Nanobody replacements against an archaeal EVE domain-containing protein

This site asks a binder to deal with several kinds of surface at once: acidic helices, strands with exposed nonpolar side chains, and a patch where positive and negative charges sit side by side. The target is an EVE domain-containing protein from Archaea, possibly just one domain of it, and the binder is a nanobody. No structure or outcome here comes from experiment; all are model-based predictions.

Target sequence: MSEDQNYGYILRLSTEDWRDQVYELKKYYSGVMRGWKRETPILLAMKTDAGDSFIGYGVVGKVEHLWELPPEEEAYCRENNWKCALTFKALNRFERPYPIKESLLAEDPRKGSFLHAARLTEDQVDAILDAAEEYQEKTENP

Starting nanobody: QVQLQESGGGLVQAGGSLRLSCAASGSTDIPNVMGWYRQAPGKQREFVAISLKKRFFQAGSVKGRFTISRDNAKNTVYLQMNSLEPEDTAVYYCNVDVGYREYWGQGTQVTVSA

Modelled complex:
């Protein structure tokens, strides 16, 4: 059985400093191994004032293991218990964080940290991104 | 060996439109990713729009103004650029992933005058 090349993942950001690092560097350092591959969609999530929310998305362009990183970057990853770096070839941040409770995952038993590195089917990724984009276009009170 | 043929850049007044094209040739299967990046003077190259298989992704800054499309029979990706603003001035690069390799076009200048 061949694997679905379009499986995507949720990756969580625990602090605003690490969120800012992702968008500044276009890179996510992962402490979790999932056999990361190029061309993988990533939904980025963190807690916000609107609750636990998708804050953006990316498409992986490059995966580097620790031994593939420059020495300074490798040391940085080891200091933080990160195993690899995912460089995004596409990366967007939503203006309005999209609450997970309003998504197709509203009834998902996985919550909070249990969503970290959670696998999504291609249809799930597409549905969440379509809904998140619609959420950006609507204002709460015109 | 993949070759990329870009066209469609130029000079346009604010509010105008341009259509960029990039055809991938030189063998092989349908590319998994085709898309566009841009680099303004003094800035890092940034994502504009990509096609991943059948789904399109667009940078927030161009949403609603730029439309990416793709003709798989011709292995060609297009970028329709409407309502152009001076801030869209940049060199636009075609980017293609095929056969586990990434290819870049030579770049096409787009200049939007006030």
């Amino acid at each position: 059985m061949s694997e679905d090349q379009n499986y995507g993942y949720i990756l969580r950001l625990s602090t605003e400093d690490w969120r800012d690092q992702v968008y500044e560097l276009k890179k996510y350092y992962s402490g979790v191994m999932r056999g990361w591959k190029r061309e993988t969609p990533i939904l980025l999530a963190m807690k916000t004032d609107a609750g636990d929310s998708f804050i953006g998305y990316g498409v992986v362009g490059k995966v580097e293991h620790l031994w593939e990183l420059p020495p300074e970057e490798e040391a940085y990853c080891r200091e933080n218990n990160w195993k690899c770096a995912l460089t995004f070839k596409a990366l967007n941040r939503f203006e309005r964080p999209y609450p997970i409770k309003e998504s197709l995952l509203a009834e998902d038993p996985r919550k909070g940290s249990f969503l970290h590195a959670a696998r999504l089917t291609e249809d799930q990724v597409d549905a969440i991104l379509d809904a998140a984009e619609e959420y950006q276009e609507k204002t709460e009170n015109p | 060996q993949v070759q990329l043929q870009e066209s469609g850049g130029g000079l346009v007044q604010a509010g105008g439109s341009l259509r960029l094209s990039c055809a991938a040739s030189g063998s092989t299967d349908i590319p998994n990713v085709m898309g566009w990046y841009r680099q303004a003077p003094g800035k890092q190259r940034e994502f504009v729009a990509i096609s991943l298989k059948k789904r399109f992704f667009q940078a927030g800054s161009v949403k609603g103004r730029f439309t990416i499309s793709r003709d798989n029979a011709k292995n060609t990706v297009y970028l329709q650029m409407n309502s152009l603003e001076p801030e869209d001035t940049a060199v636009y690069y075609c980017n293609v992933d095929v056969g586990y390799r990434e290819y870049w076009g030579q770049g096409t200048q787009v200049t939007v005058s006030a």

Numbering is sequential along each chain and follows no antibody scheme. Replacements are always in the binder, and their contact partners are always in the target. Each mutant is made from, and compared with, the working design, meaning the best so far.

The first mutant is V33I+K53R+F56T. V33 in CDR1 rests on target E39, while K53 and F56 in CDR2 have no steady partner. Our calculations indicate that the set favors complex formation, and it becomes the working design. I33 adds contact with K89, R53 hydrogen-bonds to N6 and forms a salt bridge with E122, and T56 stays free. Longer reach at 33 and 53 may explain the gain, though no replacement is tested alone.

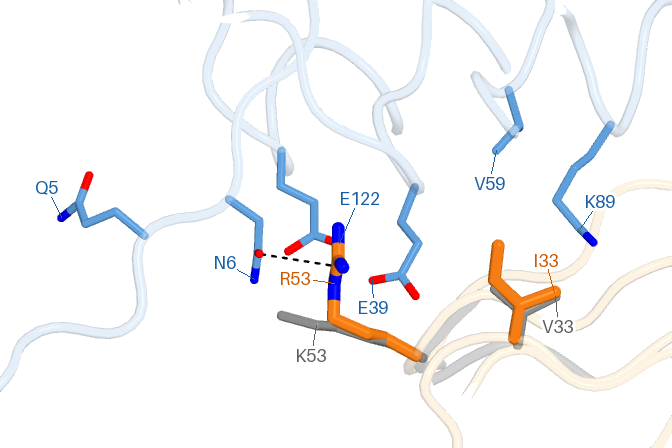
K53R and V33I near target N6, E39, K89 and E122, with old side chains gray, new ones orange and target residues blue. Each close-up shows one of several predicted models, with close polar atoms joined by dashes; a bond that most other predictions lack is treated as absent in the text.

In I33D+R55Y+Y100R, I33 starts against E39 and K89, R55 in CDR2 lies on L129 and pairs with D126 and D130, and the backbone of Y100 in CDR3 bonds to R38. The variant's predicted engagement with the target fades sharply. No reliable binding geometry emerges. Removing a cation from the acidic helix and putting a carboxylate beside E39 are both plausible causes.

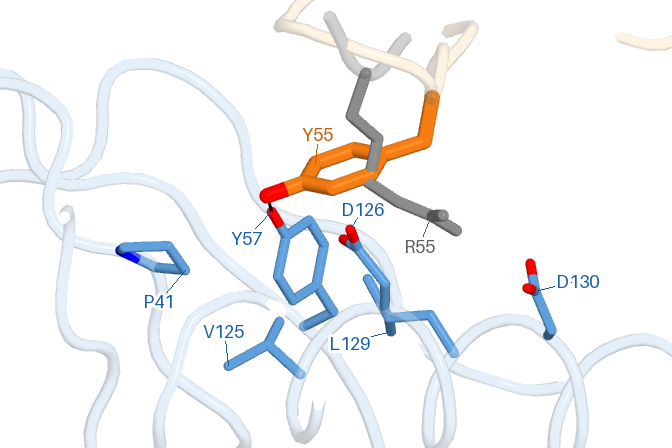
R55Y near target D126, L129 and D130.

The binder is next changed by L52M+R55G, where L52 in CDR2 touches E39 and P41 and R55 holds the helix aspartates. What follows for predicted binding is severe impairment. The complex cannot be placed with confidence, perhaps because glycine offers neither arginine's charge nor its long nonpolar stem.

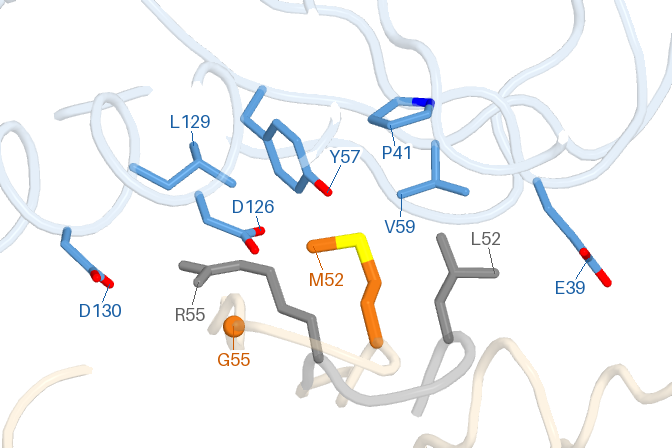
L52M and R55G near target E39, P41, D126 and D130.

N32A+L52F replaces a CDR1 asparagine that hydrogen-bonds to E39, along with the leucine on E39 and P41. Following these replacements, the modelled complex shows improved binding, and this becomes the working design. A32 still touches E39 without the hydrogen bond, and F52 extends to V59. The ring may cover the nonpolar strand surface better, although neighboring contacts also shift.

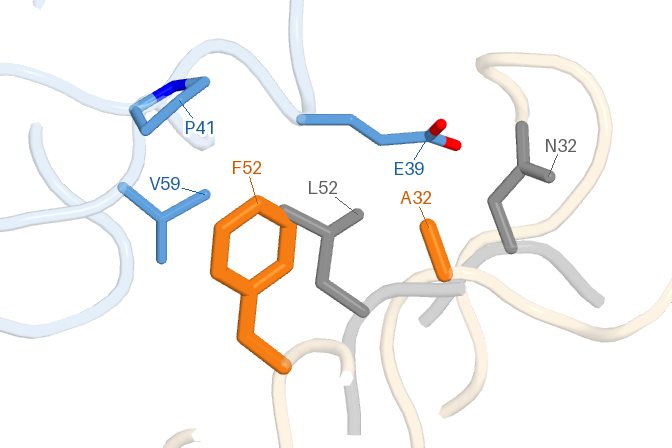
L52F and N32A near target E39, P41 and V59.

R53Y+F57N+Y100L alters three contact residues. R53 meets N6 and E122, F57 in CDR2 spreads over target Y57, G58, V59, A90, L91 and N92, and Y100 lies along K37, R38 and E39, hydrogen-bonding to N6, K37 and the E39 residue. Our calculations indicate that this strongly disfavors complex formation. Y53 moves to E39 and P41, N57 has only a hydrogen bond to N92, and L100 touches R38 and E39 without any. Lost charge pairing and aromatic coverage probably add up.

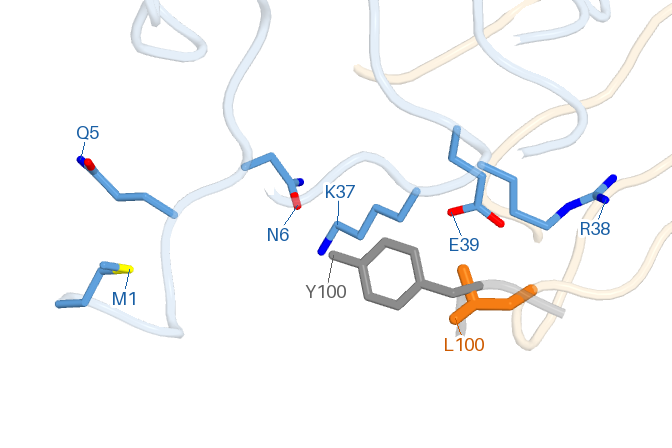
Y100L near target N6, K37, R38 and E39.

N95V+D97E concerns CDR3, where N95 hydrogen-bonds to K89 and D97 bridges R38 and K89 close to the like-charged E39. Engagement likely fades. V95 hardly reaches K89, while E97 keeps both salt bridges. The missing hydrogen bond, or a longer acid disturbing its neighbors, could be responsible.

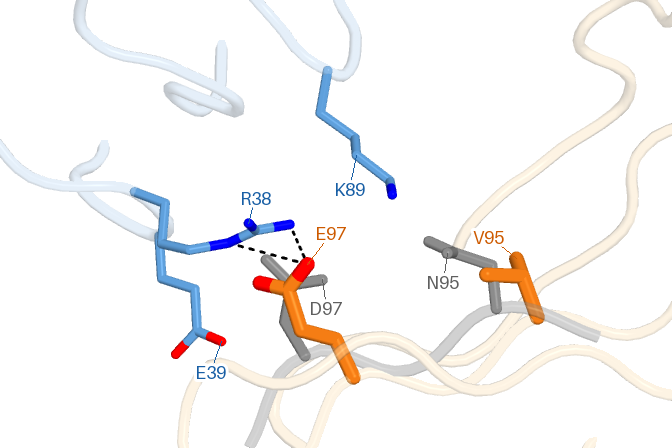
D97E and N95V near target R38, E39 and K89.

The next change is I50R+R53K+Y100G. I50 in CDR2 sits on K89 and A90, R53 pairs with E122, and Y100 lines the K37 to E39 stretch. The predicted result is marked impairment. R50 bonds to the K89 backbone but leaves A90, K53 keeps the E122 bridge, and G100 makes only backbone bonds. Lost packing and a new cation beside K89 may both hurt.

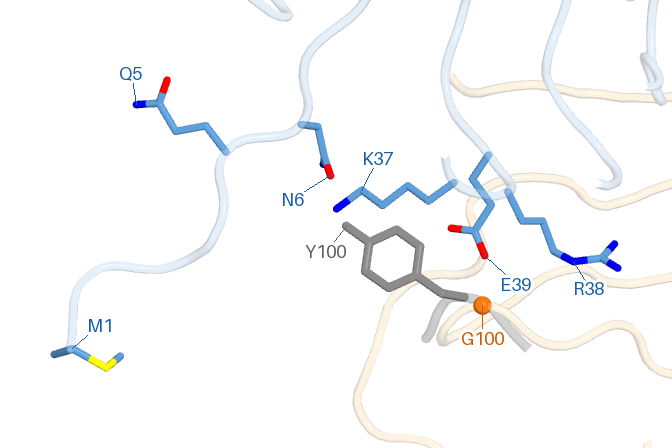
Y100G near target K37, R38 and E39.

In R55S+D97N+V98L, R55 by now touches target Y57 and L129 and pairs with D126, D130 and E133, D97 bridges R38 and K89, and V98 grazes E39. The modelled complex shows greatly impaired binding. It has no dependable arrangement, plausibly because charges are removed from both sides of the interface.

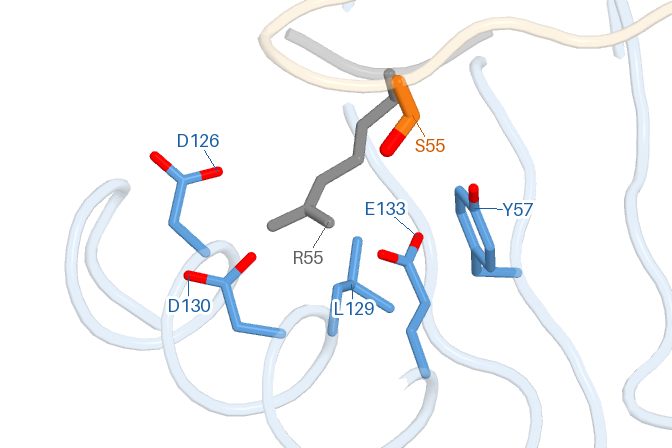
R55S, overlaid on the working design's pose, near target D126, D130 and E133.

R53I+Y100I puts isoleucine in place of the arginine at N6 and E122 and the tyrosine along K37 to E39. Our calculations indicate that the pair strongly disfavors complex formation. Neither isoleucine finds a steady partner, and the binder's R55 and E102 each lose a salt bridge. Short, branched hydrocarbons seem ill suited to these polar surroundings.

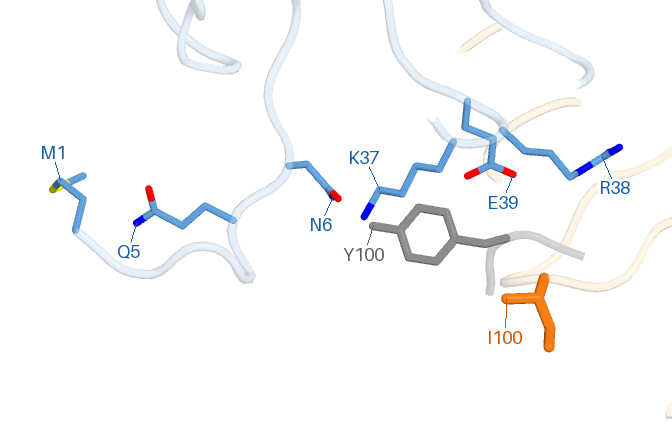
Y100I near target N6, K37, R38 and E39.

K54R+Y100K changes the same tyrosine and a CDR2 lysine that touches D126 and pairs with D130. Engagement likely weakens. R54 bridges both aspartates and K100 bridges E39, but the hydrogen bonds to N6 and K37 disappear. The extra ion pairs apparently fail to make up for the tyrosine and for packing lost elsewhere.

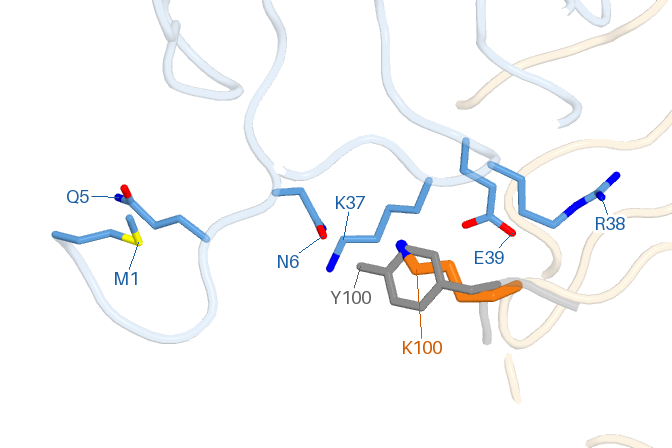
Y100K near target K37, R38 and E39.

The binder is then changed by F57Y+D97E, at the ring covering the strands and the acid between R38 and K89. Severe impairment is predicted. The new tyrosine touches only target Y57 and V59, while E97 keeps its bridges. The added hydroxyl may displace the ring, though D97E could contribute.

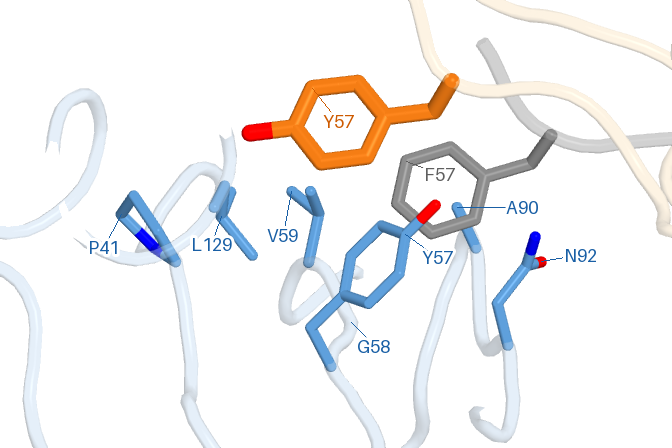
F57Y near target Y57, V59, A90 and N92.

D29Y+A32S+R101G involves D29 in CDR1, which has no steady partner, A32 on E39, and R101 in CDR3, which brushes R38 and E39. Following it, the modelled complex shows impaired binding. S32 hydrogen-bonds to E39, and Y29 and G101 make only glancing contact. These local changes explain little, but some packing is lost elsewhere.

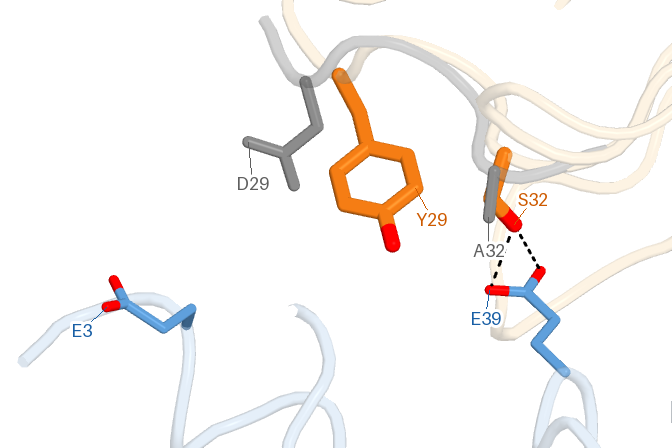
A32S and D29Y near target E3 and E39.

T56I+F57N replaces T56, whose backbone now bonds to N92, and the broadly packed F57. Our calculations indicate that it strongly disfavors complex formation. I56 only skims target Y57, and N57 touches just A90. A small amide presumably cannot cover the patch as the ring does.

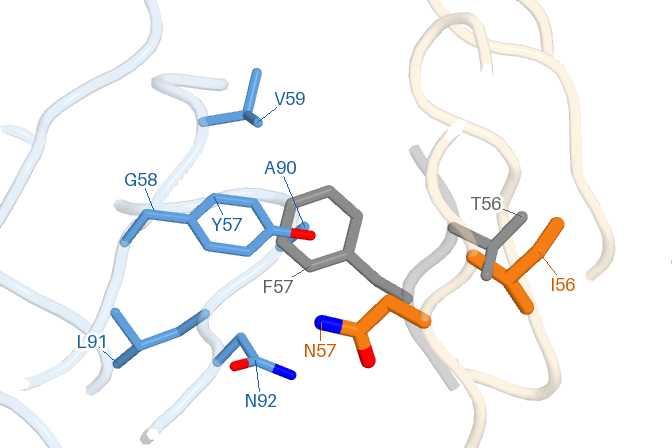
F57N and T56I near target Y57, V59, A90 and N92.

R53Y+R55F+Y100W swaps both helix-binding arginines and the tyrosine along K37 to E39. Predicted engagement falls steeply. No trustworthy complex forms in the model, which suggests that aromatic bulk is no substitute for positive charge at the helix.

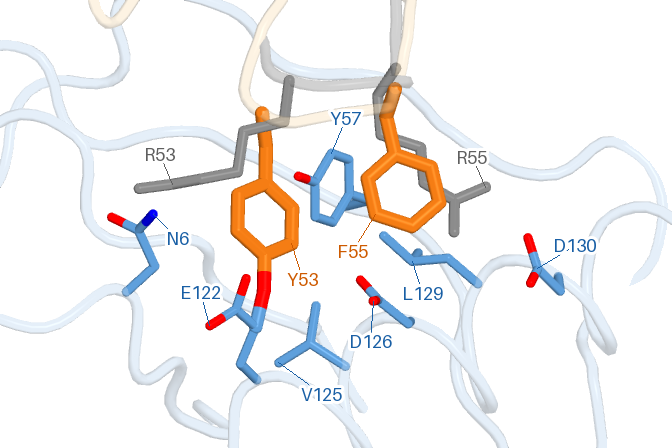
R55F and R53Y near target E122, D126 and D130.

With R53N+R55G, the binder changes only at the arginines paired with E122 and with D126, D130 and E133. What follows for predicted binding is severe impairment. The pose is again uncertain, most likely because those salt bridges help position the nanobody.

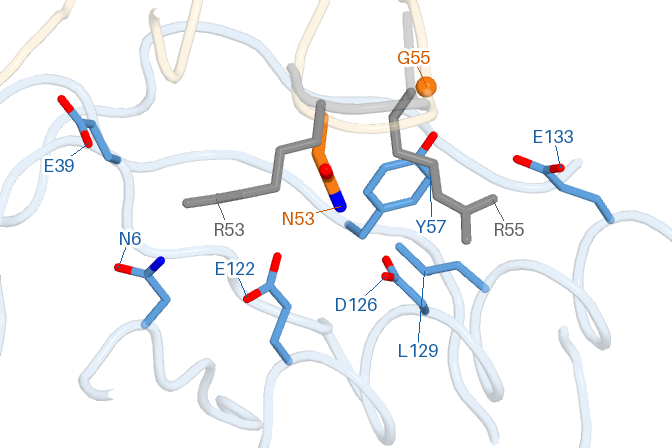
R55G and R53N, overlaid on the working design's pose, near target E122, D126 and E133.

N95Q+D97N+Y100R changes the CDR3 residues facing K89, R38 and E39. The modelled complex shows greatly impaired binding. Q95 still bonds to K89, N97 trades salt bridges for hydrogen bonds to E39 and K89, and R100 holds only a backbone bond to R38. Neutralizing the acid while adding a cation probably suits this partly basic patch poorly.

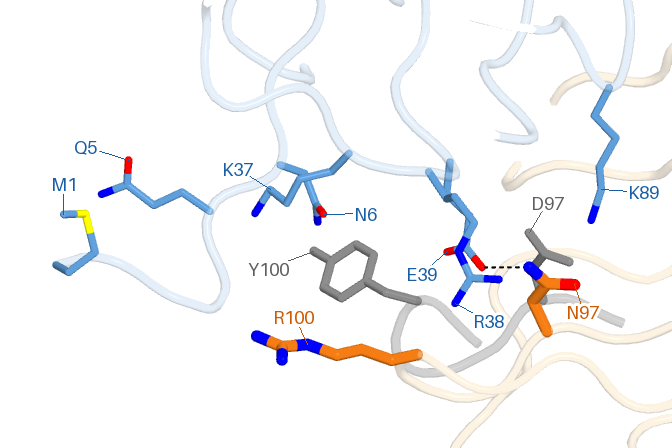
Y100R and D97N near target K37, R38, E39 and K89.

F57L+G99R replaces the ring on the strands and a CDR3 glycine that barely meets E39. Our calculations indicate that it disfavors complex formation. L57 retains target Y57, A90 and N92, and R99 remains peripheral. Leucine seems to supply only part of phenylalanine's coverage.

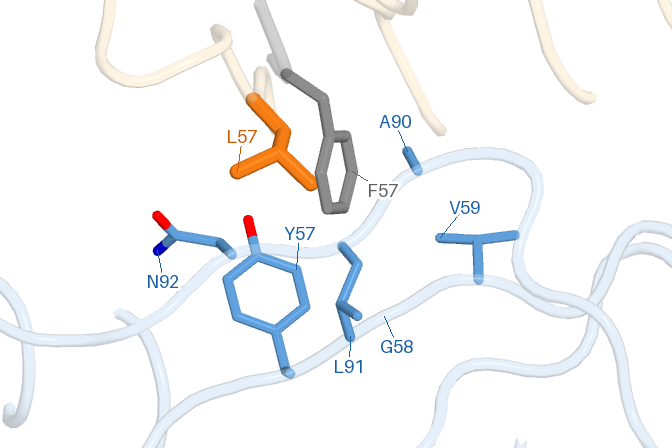
F57L near target Y57, A90 and N92.

D29Y+Q58Y+G99R takes the same glycine along with D29 and CDR2's Q58, neither of which has a steady partner. Engagement likely intensifies, and the mutant becomes the working design. Both tyrosines stay free and R99 grazes D4 and E39. Elsewhere R53 gains a bridge to D126, while Y100 loses some contact. The contacts give no clear explanation, though a more positive binder may suit the acidic surface.

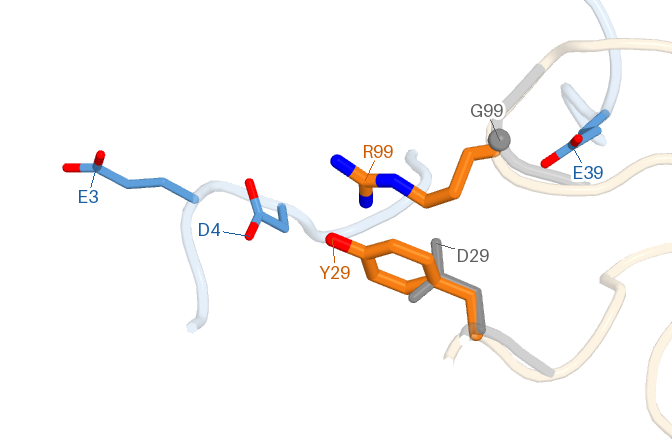
G99R and D29Y near target E3, D4 and E39.

This is the best design overall, carrying D29Y+N32A+V33I+L52F+K53R+F56T+Q58Y+G99R. It has a confidently modelled interface and is predicted to bind far better than the start.

Final nanobody: QVQLQESGGGLVQAGGSLRLSCAASGSTYIPAIMGWYRQAPGKQREFVAISFRKRTFYAGSVKGRFTISRDNAKNTVYLQMNSLEPEDTAVYYCNVDVRYREYWGQGTQVTVSA

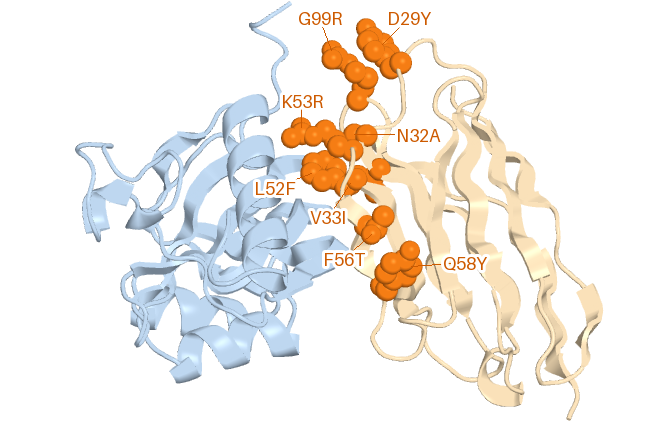
The final complex, target pale blue and binder pale orange, with side chains that differ from the start as orange spheres.

The predictions favor positive charge at binder positions 53 to 55, facing target E122, D126, D130 and E133. R55 looks especially important, since every mutant lacking it loses a reliable pose, though each has other replacements too. On the strands they favor nonpolar side chains: I33 and F52 at V59, I50 at A90, and above all F57, where no mutant with tyrosine, leucine or asparagine does as well. In CDR3 they favor N95 and the acids D97 and E102 around target K89 and R38, with Y100 along K37 to E39. They argue against neutralizing the helix-facing arginines, altering D97, or giving up either ring at 57 or 100, even for a new hydrogen bond or salt bridge.